Biochemist: The target is inositol-1-monophosphatase from Corynebacterium: MDKNNFVSVDPQQLRDLARGWAREAAGLIQSRRAELSDGGDIRDHTKTKSTQVDPVTIVDMAAEEFIVGAIRSMRPDDGIIGEEGTNRASTSGVSWVIDPIDGTVNFIYGIPQYAVSVAAAVDGHVVAGAVINVVSGDLYSAAAGAGATVERSGKTIELKANPVEDLRLALVSTGFAYTPTRRAHQGAIVAQLLGTVRDIRRMGAAALDLCAVAEGRVDAYYEHGINSWDYAAGSLIASEAGAVVVTPPLTALGAEGNRTLACAPGIATEFLTLLEELGGAGTLPA

The starting minibinder is: MSSSFSSSSGYLAERAAYSLEFFAKWARNLEKKENKDEEDERLAEILKEIIKLNVEDLKSHPKEYEKLKKEVKEEAEKTKSEAFEFLAELLE

Structural biologist: The structures are computed, and every effect on binding comes from calculation rather than experiment.

Biochemist: What does the first trial, N54L in the binder's second helix, do?

Structural biologist: It is predicted to boost binding. Asn54 only grazes the target's Glu65, whereas leucine rests against it, plausibly covering the glutamate's nonpolar stem. The binder also shifts, bringing its Phe23 onto target Leu28 and losing a salt bridge to target Glu35, so the gain may not be purely local. This becomes the parent, the design that further substitutions build on.

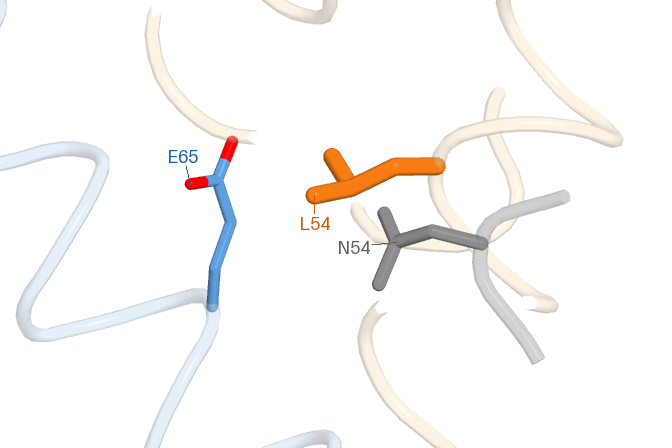
N54L beside Glu65, with the old side chain gray, the new one orange and target residues blue. Here and below, any dashes link polar atoms that lie close in one sampled model; the text follows the consensus of the predictions, so the two can differ.

Biochemist: And L54E, at the same position?

Structural biologist: Predicted affinity falls. Leucine's packing gives way to a negative charge beside the target's Glu65, and the binder moves, probably through repulsion. Leu54 stays.

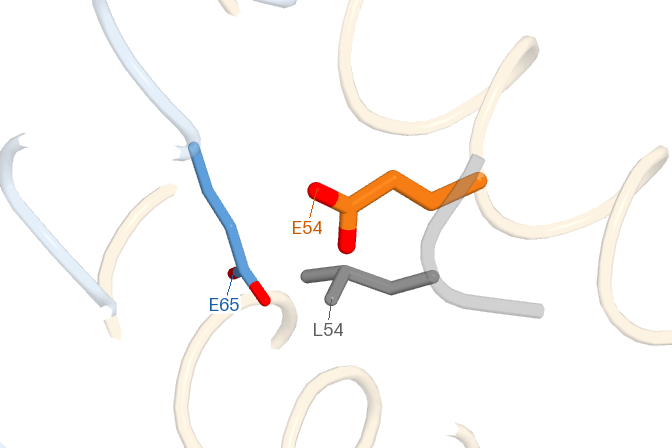
L54E next to target Glu65.

Biochemist: What about E49S, also in the second helix?

Structural biologist: That variant is predicted to bind far more weakly. Glu49 lies against the target's Arg72 and Ser73, while serine hardly reaches Ser73. Lost reach is a likely cause, perhaps along with lost negative charge near the arginine. The parent keeps Glu49.

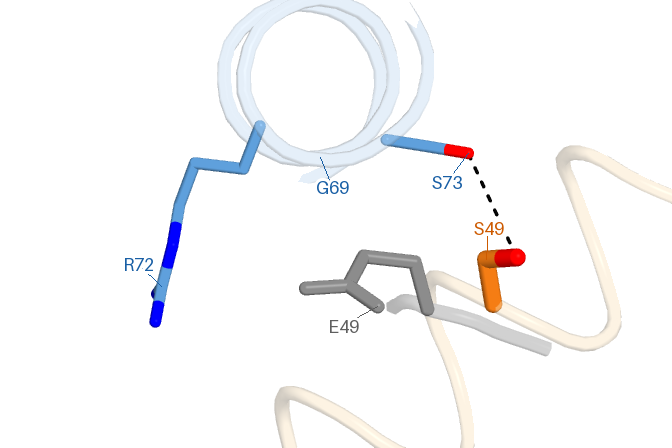
E49S with target Gly69, Arg72 and Ser73.

Biochemist: How does R15M, in the first helix, fare?

Structural biologist: It is predicted to be neutral. Arg15 leans on the target's Met61, and methionine adds Val53, Thr57 and Ile58 on that surface. The broader contact brings no evident gain, so Arg15 remains.

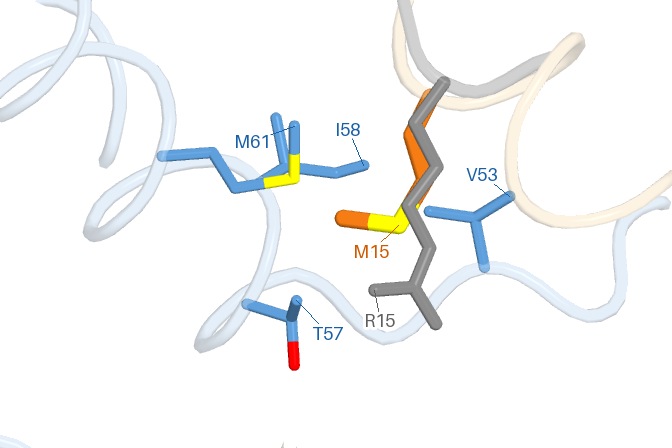
R15M among target Val53, Thr57, Ile58 and Met61.

Biochemist: Suppose R15F is combined with F5K, in the N-terminal loop?

Structural biologist: Predicted binding hardly changes. Phe15 covers the same patch as methionine, while Lys5 gives up Phe5's packing on the target's Glu65 and Val68, and the binder shifts. The two may offset each other or both matter little. Neither is kept.

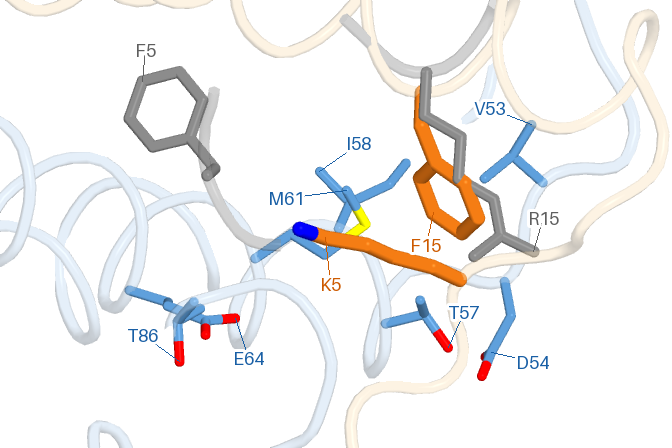
R15F and F5K, with target residues including Val53, Thr57, Ile58 and Met61.

Biochemist: What happens with F22P in the first helix and I46M in the second?

Structural biologist: The pair is predicted to diminish binding. Proline retains Phe22's contact with target Arg32 but loses Leu28. Methionine meets the same target residues as Ile46: Phe66, Ala70 and Met74. The binder shifts, and its Ser19 loses a hydrogen bond to target Glu65. Proline lacks a backbone amide hydrogen and may strain the helix, but this trial cannot apportion blame. Both are dropped.

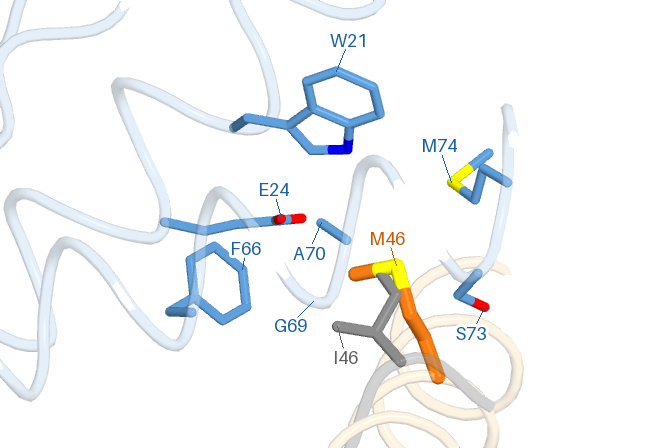
I46M near target Phe66, Ala70 and Met74.

Biochemist: And A16K with F22V, both in the first helix?

Structural biologist: This design is predicted to bind more tightly. Ala16 has no lasting target contact, whereas lysine forms a salt bridge with Glu65, though it also approaches the target's positive Arg72. Valine, like proline, keeps target Arg32 and loses Leu28, so that loss is evidently affordable. The binder resettles, with its Trp26 against target Glu24. The salt bridge could explain the gain, but neither substitution is tested alone. Both enter the parent.

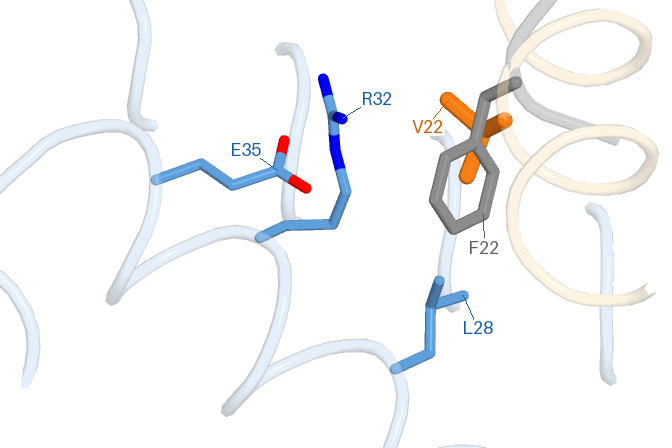
F22V with target Leu28, Arg32 and Glu35.

Biochemist: What does I46T do to that parent?

Structural biologist: Predicted affinity rises. Ile46 sits against the target's Phe66 and Met74, while the smaller, more polar threonine only brushes Phe66 and Ala70. The contacts do not explain the improvement. Thr46 is carried forward.

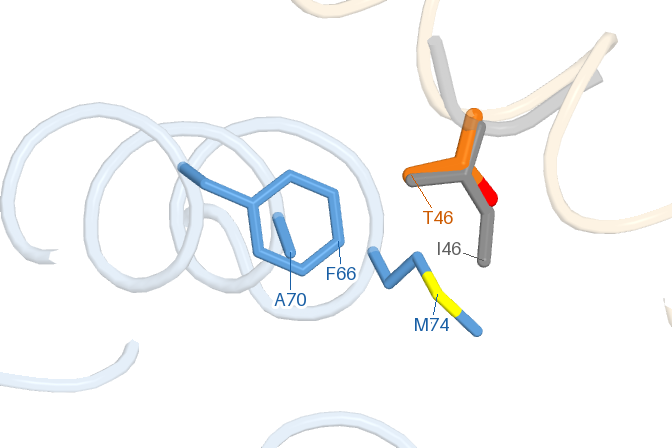
I46T near target Phe66, Ala70 and Met74.

Biochemist: How about F23L in the first helix with L53I in the second?

Structural biologist: Together they are predicted to be strongly deleterious. Phe23 spans the target's Glu65 and Phe66, but leucine holds only Phe66. Ile53 preserves Leu53's contacts with target Arg72 and Ser73. Suspicion falls on the missing ring, though the pair alone cannot establish that. The parent stands.

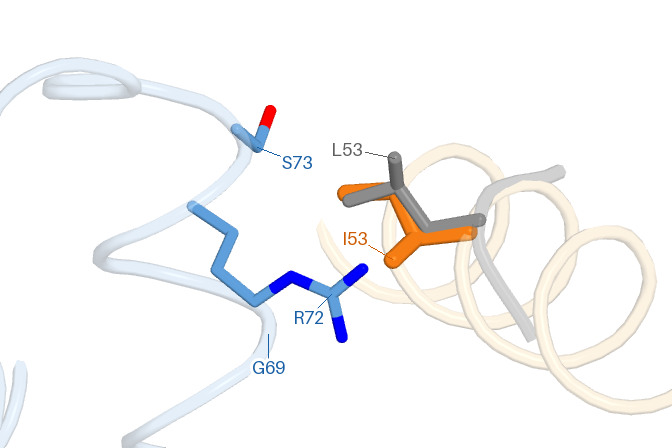
L53I with target Gly69, Arg72 and Ser73.

Biochemist: What comes of N29E, in the first helix?

Structural biologist: Predicted affinity is about the same. Asn29 makes no persistent contact, while glutamate pairs with the target's Arg32 but also lies near its Glu35. Attraction and repulsion may cancel, and the substitution is not adopted.

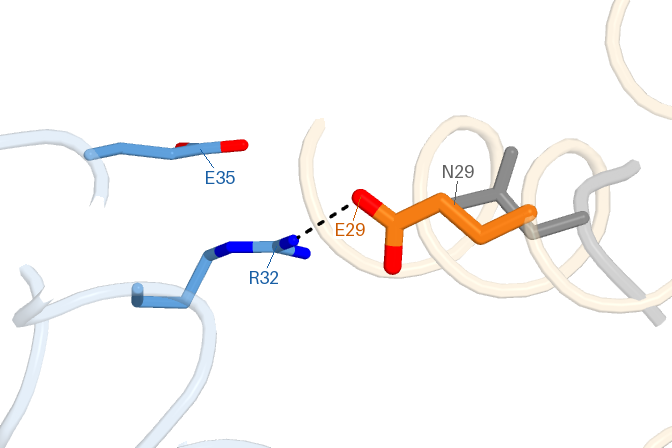
N29E with target Arg32 and Glu35.

Biochemist: And R15H together with F23L?

Structural biologist: That combination is predicted to bind much worse. In this parent, Arg15 touches target Met61 and forms a salt bridge with Glu64; histidine keeps only Met61. Leu23 merely skims the target's Leu28, Ala62 and Phe66, and the binder shifts. Either loss could contribute, and neither substitution is retained.

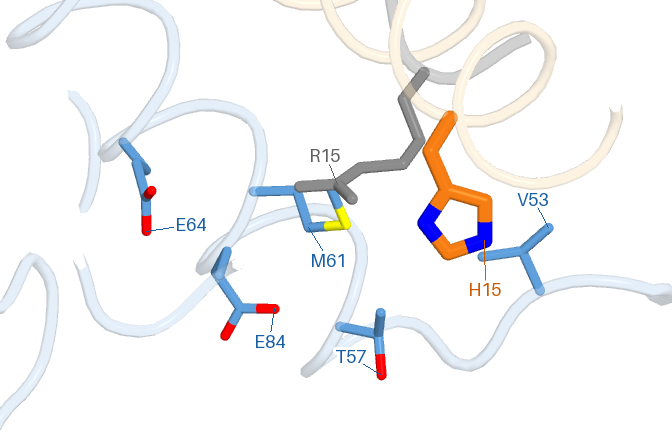
R15H with target residues including Met61 and Glu64.

Biochemist: What does F23L do alone?

Structural biologist: Predicted affinity falls sharply. Firm contact with the target's Glu65 and Phe66 again becomes a glancing touch. Leucine is hydrophobic too, so the ring's size and flat face probably matter. This substitution is enough to account for both paired results, leaving histidine's own effect unknown. Phe23 stays.

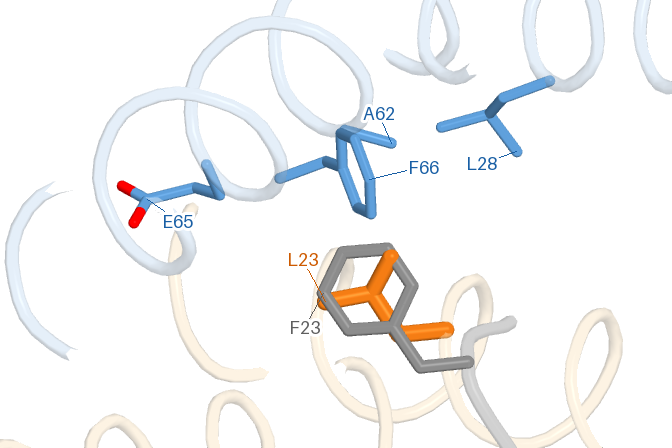
F23L with target Leu28, Ala62, Glu65 and Phe66.

Biochemist: And L53I alone?

Structural biologist: It is predicted to be neutral. Both isomers lie against the target's Arg72 and Ser73, so this spot seems to accept either branching pattern. That further implicates F23L in their joint trial. The parent keeps leucine.

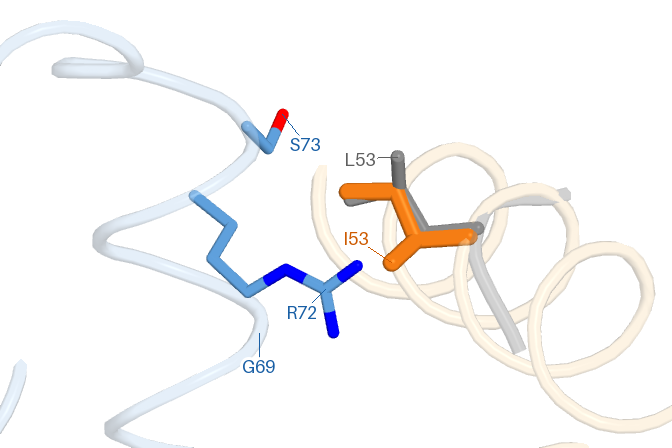
L53I on its own, beside target Gly69, Arg72 and Ser73.

Biochemist: What about D57T, further along the second helix?

Structural biologist: It is predicted to diminish binding severely. Asp57 forms a salt bridge with the target's Arg72, which uncharged threonine cannot replace. The variant has no reliable modelled placement, so its contacts cannot be read, but the charge pair may well anchor this end of the helix. Asp57 is retained.

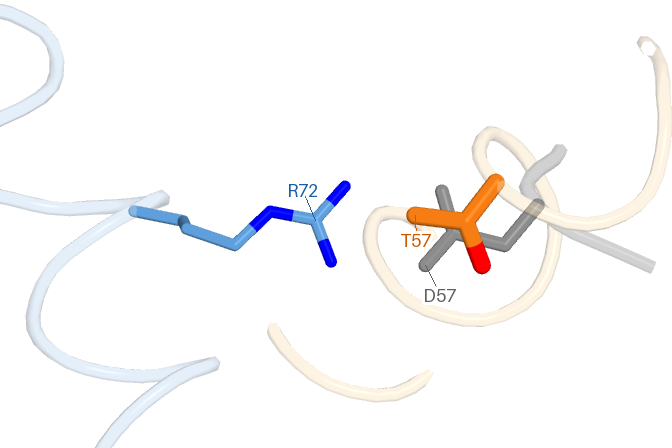
D57T near target Arg72, with the variant laid onto the parent's pose.

Biochemist: How does L47H, in the same helix, turn out?

Structural biologist: The variant is predicted to bind far worse. Leu47 nestles against the target's Phe66, and with histidine it is uncertain where the binder sits at all. A polar ring probably suits this greasy patch poorly, and might also disturb the binder's own packing. Leu47 stays.

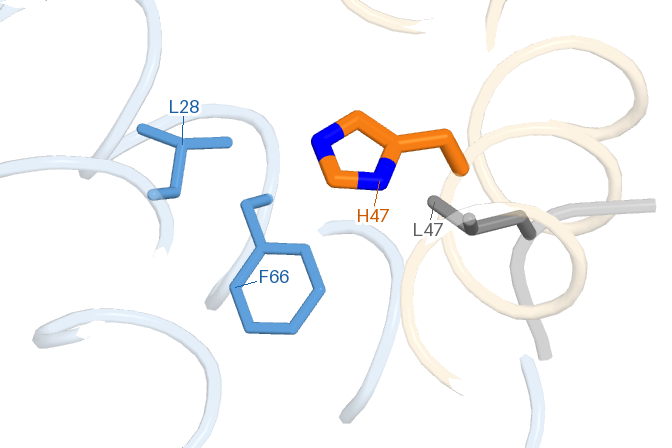
L47H with target Leu28 and Phe66.

Biochemist: And E39R, near the start of that helix?

Structural biologist: Predicted binding is essentially unchanged. Glu39 has no regular partner on the target. Arginine gains a salt bridge to target Glu24 but also presses against the like-charged Arg23 next to it, which may cancel the benefit. It is not kept.

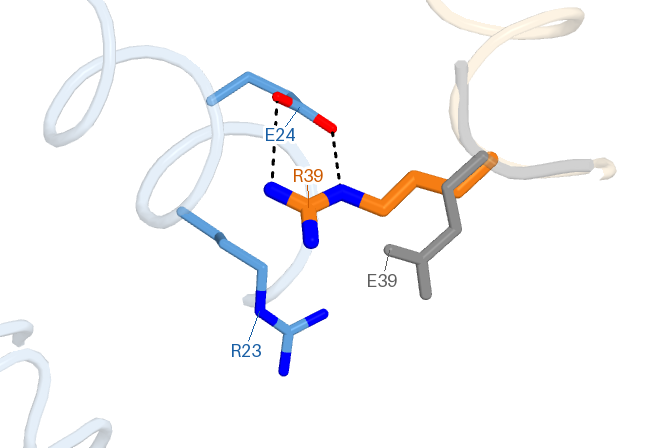
E39R with target Arg23 and Glu24.

Biochemist: Which design is best overall?

Structural biologist: The one carrying A16K, F22V, I46T and N54L. It has a confidently modelled interface and is predicted to bind far more tightly than the starting design.

Its sequence is: MSSSFSSSSGYLAERKAYSLEVFAKWARNLEKKENKDEEDERLAETLKEIIKLLVEDLKSHPKEYEKLKKEVKEEAEKTKSEAFEFLAELLE

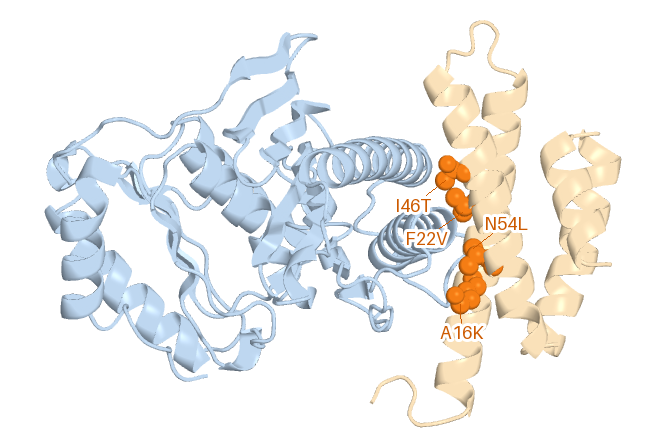
The whole final complex, with the target pale blue, the binder pale orange and side chains that differ from the start as orange spheres.

Biochemist: So what does this target want from a binder?

Structural biologist: The predictions favor a hydrophobic cluster around the target's Phe66, with the binder's aromatic Phe23 and nonpolar Leu47 as the tested supports. Binder Trp26, Leu43 and Ile50 join it but are never varied. Near the target's Arg72, they favor acidic Asp57, the long Glu49, and either leucine or isoleucine at binder position 53.

Near the target's Glu65, leucine is preferred to asparagine or glutamate at binder position 54. Lys16 supplies a complementary charge there, although its predicted benefit is shared with Val22. Threonine is favored over isoleucine at binder position 46, for unclear reasons.

The changes to avoid are leucine at binder position 23, histidine at 47, serine at 49, an acid at 54 and threonine at 57, and possibly proline at 22. Extra nonpolar contact at 15 offers little predicted gain, as do new salt bridges at 29 and 39, where each also brings like charges together.